# Shaping a minibinder for a Thermoprotei flavodoxin domain-containing protein

The target, a flavodoxin domain-containing protein from Thermoprotei (possibly one domain of it): MRIALVYYSRAGTTREVVKYIEGRLREHGLDVSTYELRLVREYGKPLHLNLRLITDVLFNKLVNYVGDEGFNPEAYDLIIIGTPIWVGSITPPVKSFIYRYKGLIKTPVVCFTTSLMSRDYSRKFKDILKKLGYKVVMNFSVVDGVSRSRKIIESAVKEVLKILNIQ

The starting design, an 88-residue minibinder: QKKKKKKKHLKKHLIKLRKAILKVVPLMGLKLKKIDKAKKEAEESDDDDDKEELEEEIKEDIEDVSEFIKDYVYMVAKSLIKVLKLNQ

Co-folded model of the target and the binder:
Amino acid sequence: MRIALVYYSRAGTTREVVKYIEGRLREHGLDVSTYELRLVREYGKPLHLNLRLITDVLFNKLVNYVGDEGFNPEAYDLIIIGTPIWVGSITPPVKSFIYRYKGLIKTPVVCFTTSLMSRDYSRKFKDILKKLGYKVVMNFSVVDGVSRSRKIIESAVKEVLKILNIQ
Amino acid sequence: QKKKKKKKHLKKHLIKLRKAILKVVPLMGLKLKKIDKAKKEAEESDDDDDKEELEEEIKEDIEDVSEFIKDYVYMVAKSLIKVLKLNQ
Repeated sequence: MRIALVYYSRAGTTREVVKYIEGRLREHGLDVSTYELRLVREYGKPLHLNLRLITDVLFNKLVNYVGDEGFNPEAYDLIIIGTPIWVGSITPPVKSFIYRYKGLIKTPVVCFTTSLMSRDYSRKFKDILKKLGYKVVMNFSVVDGVSRSRKIIESAVKEVLKILNIQ
Repeated sequence: QKKKKKKKHLKKHLIKLRKAILKVVPLMGLKLKKIDKAKKEAEESDDDDDKEELEEEIKEDIEDVSEFIKDYVYMVAKSLIKVLKLNQ
């Protein structure tokens, strides 16, 4: 069973979650390929004061990104896509990724969000993916990162294992 | 000297926050104007299928703006609370 983990992370929280999930899945014998999406010119910190970031999110901008070299949408049994939430929405690099592969990914998708606010933003991410034609089989929302959301992340790992074992 | 450093840090933070707010509010206005324009276009549409598609896009845009406002207000409030704690 082969899994792709695709994500964007600027402040490192999403990357930490991905590394945790990657390790847990590998402990169960799964083959995991990880793709970190990156911008050539990253958004400057602090992110909440960054006008380019705010403009890109508010006006639904697509952006040029790198990091999906060697990603083959047909090579995996499951694709997990993760993004931080910026001003109520998914990040432009992840948005650009899911638009690029619209109609090309037939593989089931798991999606998750990371956020500071204690709300389930992953429902919004799931709805965006479904409108683009993705087969979303699970969504989960991480608040603050691994330490605060360990139980949610472990439950998601358990559900991934269940999905892959169901015929 | 401790009070002087905290007072200077507070002033610098408030200036940065004010500048960001003054730039973000007009962007919210532009987004709302775009939504209003789309609503007028939907009302003028002769094609029932086009009208339904436009109305769904408008609903999505309104939801996006609502989520943006909630999160931006939260970030501003959290930033102010952090500053207040540093001055207590």

The site on the target combines a hydrophobic patch (L49, L51, I54, L58 and F59, beside H48), a loop bearing V87 and G88, and a basic flank where R119, K124 and K131 accompany M117 and Y121. The binder's first helix lies along the patch. Its second helix sets F68 between patch and loop and turns acidic side chains toward the flank.

All structures and binding effects described here are computed, not measured. Each round mutates the parent, the best binder up to that point.

## 1. A20V/S79D

The pair A20V/S79D is predicted to stabilize the complex. In helix 1, valine keeps alanine's contact with target L49 and offers it more hydrocarbon. In helix 2, S79 has no steady partner, whereas D79 rests against target H48 and hydrogen-bonds to it. Fuller packing, the new bond or both could account for the gain. Both mutations are carried forward.

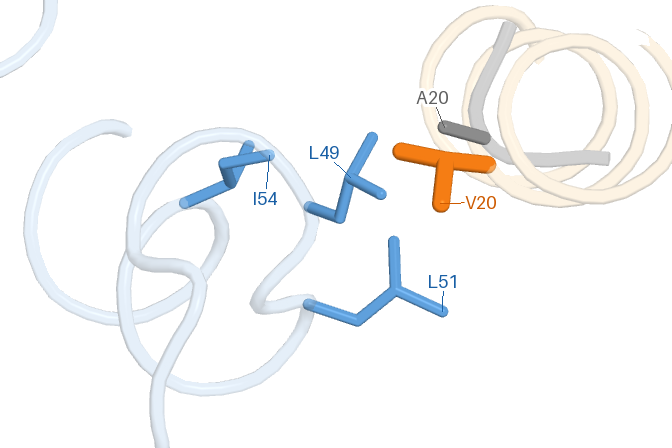
A20V beside target L49, L51 and I54, with the old side chain in gray, the new one in orange and target residues in blue. Each close-up shows one of several predicted models, with close polar atoms joined by dashes; only those that persist from model to model count as bonds in the text.

## 2. E56Q

E56Q leaves predicted stability about the same. Although this helix 2 glutamate pairs with target K131 in the starting design, it has no lasting target contact in the parent, and neither does glutamine. Its charge appears dispensable, and the parent stays.

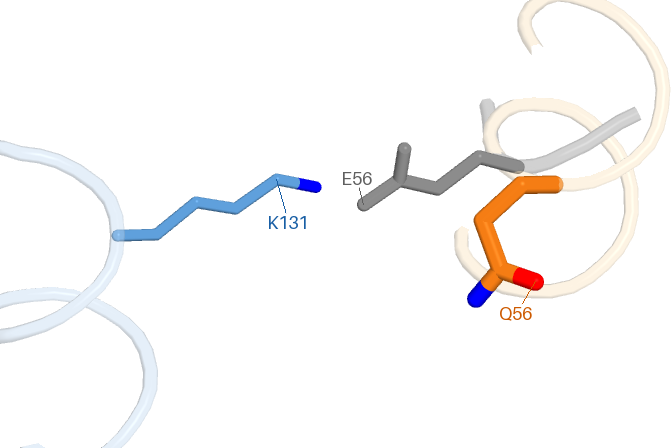
E56Q, shown with target K131.

## 3. K23E/E60Y

With K23E/E60Y, the computed stability hardly moves. Position 23 in helix 1 touches target L51 with either charge, presumably through the side chain's methylene groups. In helix 2, Y60 replaces a salt bridge to target K131 with packing against the same lysine. The mutations may each be neutral or may cancel, and neither is kept.

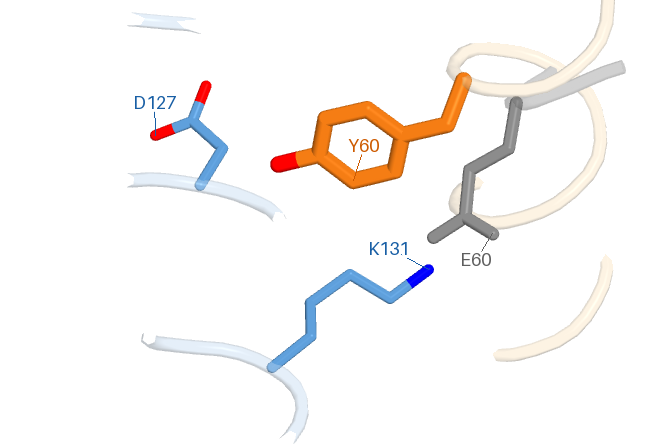
E60Y with target D127 and K131.

## 4. D71N

D71N is predicted to have little effect on the complex. In helix 2, aspartate hydrogen-bonds to target Y121 and the G88 backbone and forms a salt bridge with target R119. Of these polar links asparagine retains only the bond to Y121, but it still lies against target V87 and G88 and adds M117. Binder K70 also loses its packing against target R119. A small polar side chain seems sufficient at 71 even without a charge. The parent is unchanged.

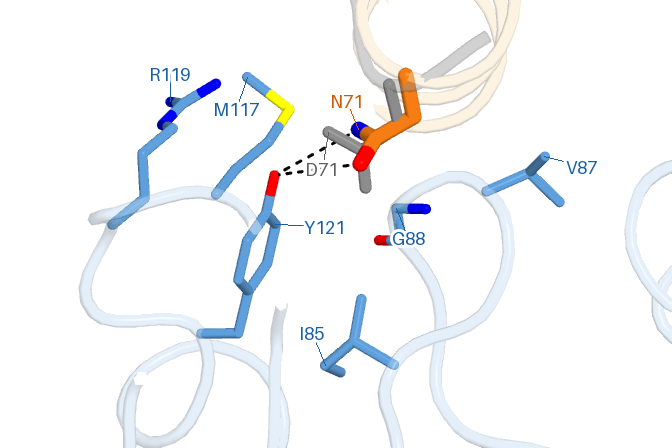
D71N among target V87, G88, M117, R119 and Y121.

## 5. E67D

Shortening a helix 2 side chain by E67D is predicted to stabilize the complex. The parent's glutamate touches only target G88. Aspartate keeps that contact, meets target Y121 and forms salt bridges with target R119 and K124, while binder K70 stops packing against R119. Since the charge is the same, the likely advantage is placement: the shorter, less flexible side chain holds its carboxylate within reach of both basic groups. D67 joins the parent.

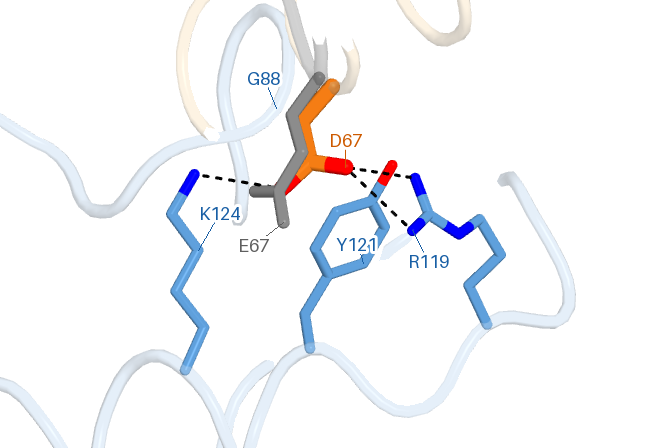
E67D with target G88, R119, Y121 and K124.

## 6. K31Q

K31Q is predicted to destabilize the complex. From helix 1, lysine leans on target L58 and hydrogen-bonds to its backbone. Glutamine preserves the packing but not the bond, perhaps because its reach is shorter. Elsewhere, binder L27 replaces M28 against target L58, and binder Y72 parts from target V87, so the cost may extend beyond the lost bond. K31 stays.

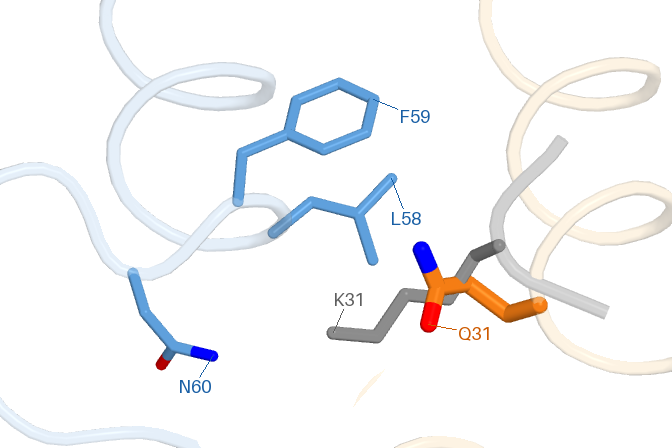
K31Q near target L58, F59 and N60.

## 7. D67M/Y74V

Together, D67M/Y74V are expected to destabilize the complex. Both sit in helix 2. Methionine still touches target Y121 but gives up G88 and the salt bridges to R119 and K124. Valine reaches only target M117, where tyrosine also covers L116. Binder K70 and D71 pick up contacts with target R119, evidently without making up the difference. The missing carboxylate is a plausible cause, though the missing ring may contribute too. Neither mutation is retained.

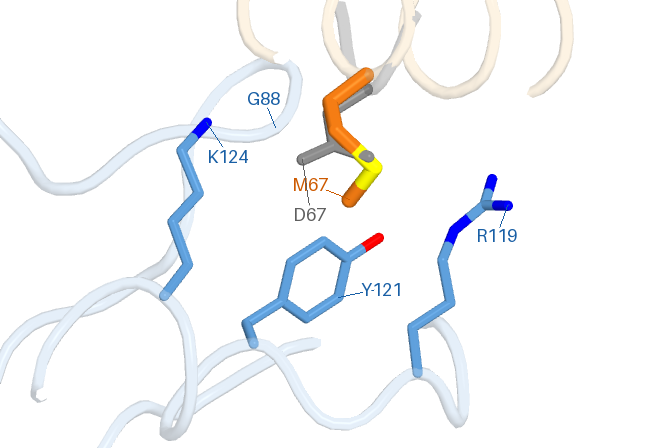
D67M alongside target G88, R119, Y121 and K124.

## 8. V20A/Y72N

V20A/Y72N is predicted to destabilize the complex severely. The variant cannot be placed reliably on the target, so only the parent's contacts offer clues: V20 in helix 1 meets target L49, and Y72 in helix 2 covers target I54 and V87. Both mutations remove hydrophobic surface. Because the starting design docks with A20, suspicion falls more on Y72N, although it is not tested alone. The parent stands.

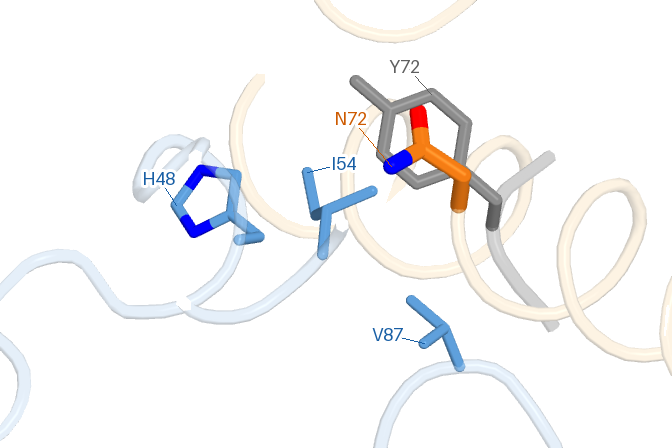
Y72N, with the variant laid onto the parent's pose, beside target H48, I54 and V87.

## 9. K31V/F68M

For K31V/F68M, the prediction is a strongly destabilized complex. No trustworthy bound arrangement emerges. In the parent, K31 bonds to the backbone of target L58, and F68 nestles among target I54, L58 and V87. A valine side chain cannot donate that bond, and flexible methionine may replace a broad, rigid ring poorly. Their shares of the loss cannot be separated, and both are dropped.

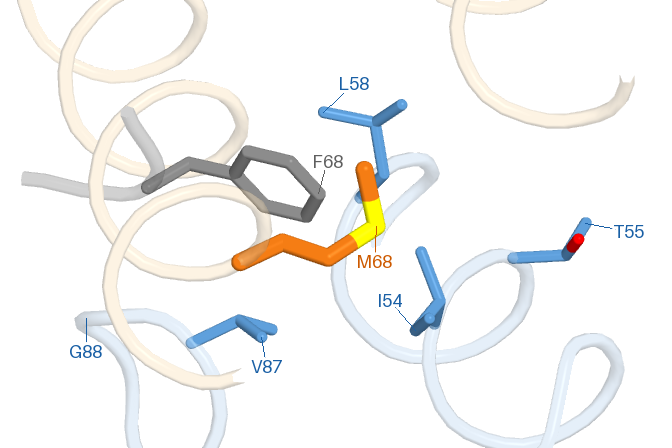
F68M, with the variant superimposed on the parent's pose, among target I54, T55, L58, V87 and G88.

## 10. V24I/E57K

V24I/E57K makes no appreciable difference to modelled stability. In helix 1, isoleucine meets target I54 as valine does. In helix 2, position 57 has no steady partner with either charge. Packing lapses between binder K31 and target L58, and between binder D67 and target Y121, at no evident net cost. The parent is retained.

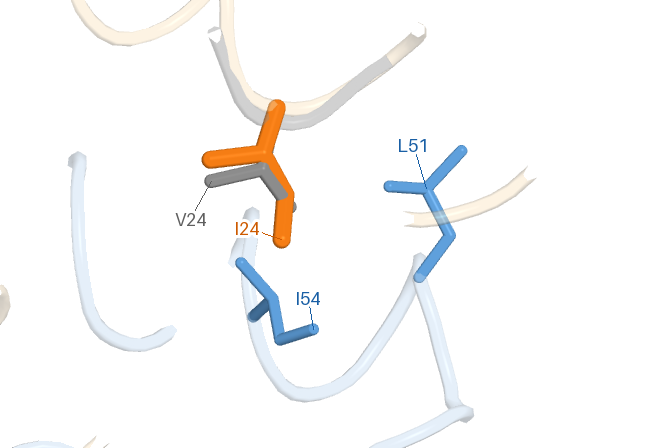
V24I next to target L51 and I54.

## 11. D67Q

On its own, D67Q is predicted to destabilize the complex. Glutamine lies against target R119 and Y121 and hydrogen-bonds to R119, but the salt bridges to R119 and K124 disappear. Binder M28 and Y74 also lose touch with target L58 and L116, respectively. Read alongside glutamate and methionine at this position, the result suggests that the basic flank favors a side chain that is both short and negatively charged. D67 stays.

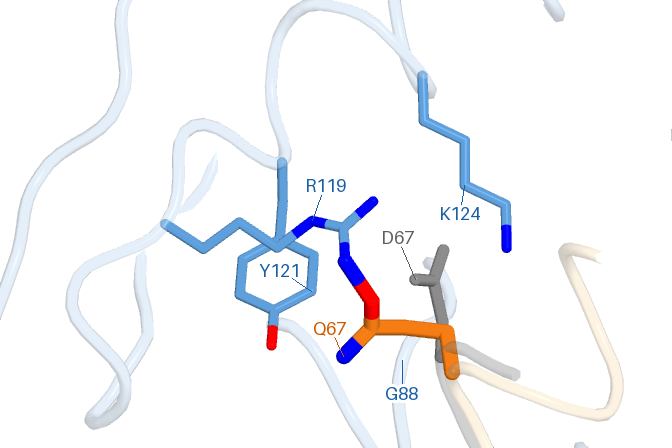
D67Q with target G88, R119, Y121 and K124.

## 12. D64W/Y72W

Placing tryptophans in helix 2 through D64W/Y72W is expected to destabilize the complex. W64 exchanges a salt bridge with target K124 for packing against target V57 and L58. W72 keeps target V87 and leaves I54, instead touching H48 and bonding to its backbone. The lost ion pair or the difficulty of housing bulky rings may outweigh the new contacts. Neither mutation goes forward.

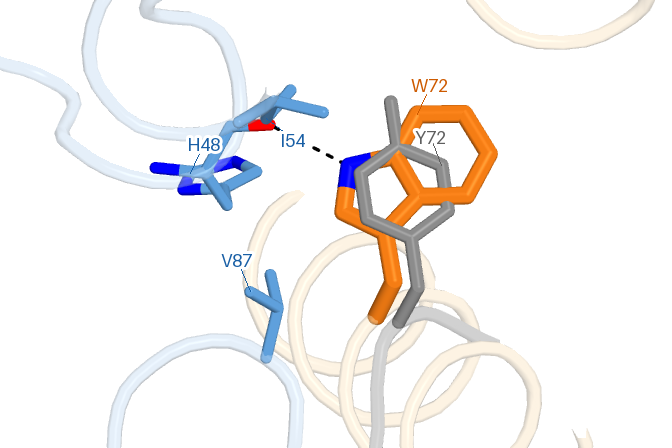
Y72W beside target H48, I54 and V87.

## 13. M28L/D71N

M28L/D71N is computed to leave stability essentially unchanged. Leucine takes over methionine's contact from helix 1 to target L58. In this parent, D71 bonds to the backbone of target V87 and G88. Asparagine remains against both but bonds to target Y121 instead and touches M117. As in round 4, one set of polar contacts seems able to substitute for another. The parent remains as it is.

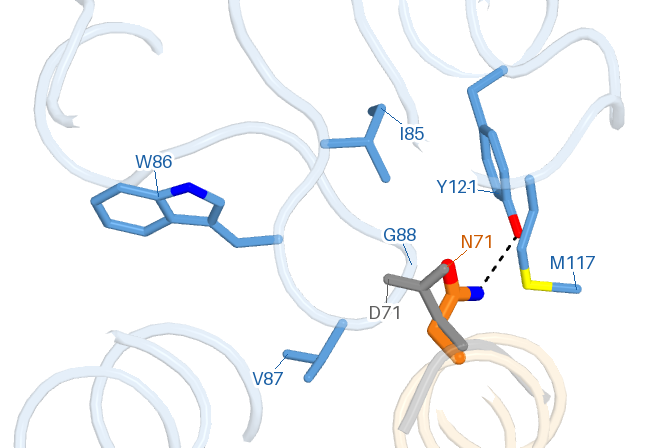
D71N amid target W86, V87, G88, M117 and Y121.

## 14. L27F/E57D

The combination L27F/E57D is predicted to destabilize the complex. In helix 1, phenylalanine keeps leucine's contact with target F59 and adds L51 and T55. In helix 2, previously unengaged position 57 gains a salt bridge to target K131. Binder L30 also reaches target F59, while binder D67 loses target Y121. These changes, mostly gains, do not explain the outcome. The pair is set aside.

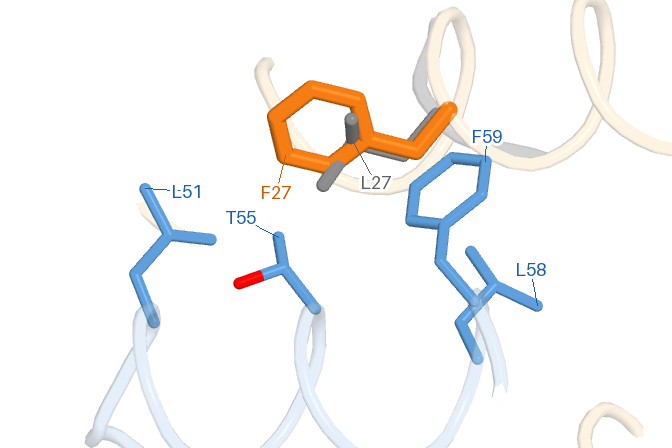
L27F with target L51, T55, L58 and F59.

## 15. M28V/K70R

M28V/K70R is predicted to stabilize the complex. In helix 1, valine only grazes target L58, against which methionine packs. In helix 2, arginine shares lysine's proximity to the positive charge of target R119, but it also packs against R119 and M117 and hydrogen-bonds to target Y121. Its flat guanidinium group may supply enough contact to offset the repulsion.

Elsewhere, binder L30 gains target F59, binder D67 loses its links to target R119 and Y121, and binder Y74 leaves target L116. Neither mutation can be credited alone, and both are kept.

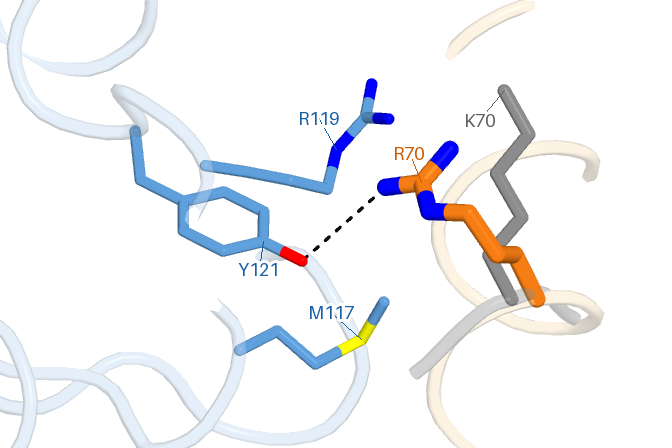
K70R beside target M117, R119 and Y121.

## The resulting design

The best design carries A20V/M28V/E67D/K70R/S79D. It is predicted to form a far more stable complex than the starting design, with a confidently modelled interface.

Its sequence: QKKKKKKKHLKKHLIKLRKVILKVVPLVGLKLKKIDKAKKEAEESDDDDDKEELEEEIKEDIEDVSDFIRDYVYMVAKDLIKVLKLNQ

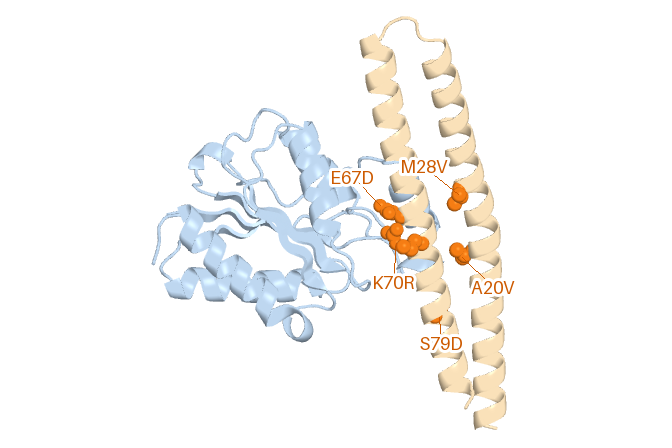
The whole final complex, with the target in pale blue, the binder in pale orange and side chains that differ from the start as orange spheres.

## What this target wants from a binder

Over the hydrophobic patch, the predictions favor a binder with aliphatic side chains along helix 1: V20 against target L49 and L51, valine or isoleucine at 24 against target I54, and L27 and L30 against target F59. Lysine is preferred at 31, where it reaches the backbone of target L58.

On helix 2, the favored design places aromatic F68 and Y72 across target I54 and V87, Y74 against target M117, and D79 within bonding distance of target H48. Facing the basic flank, D64 and D67 pair with target K124, while R70 bonds to target Y121. Aspartate at 67 has the most direct support, since single mutations favor it over both glutamate and glutamine. The other preferences on this helix rest on paired mutations. Binder position 71 accepts aspartate or asparagine against the target loop, and charge seems to matter little at 56.

The predictions argue against lengthening or neutralizing binder D67 and against giving up the backbone bond made by K31. Less directly, they warn against removing the rings at 68, 72 and 74 or introducing bulkier ones at 27, 64 and 72, even where the extra bulk makes new contacts.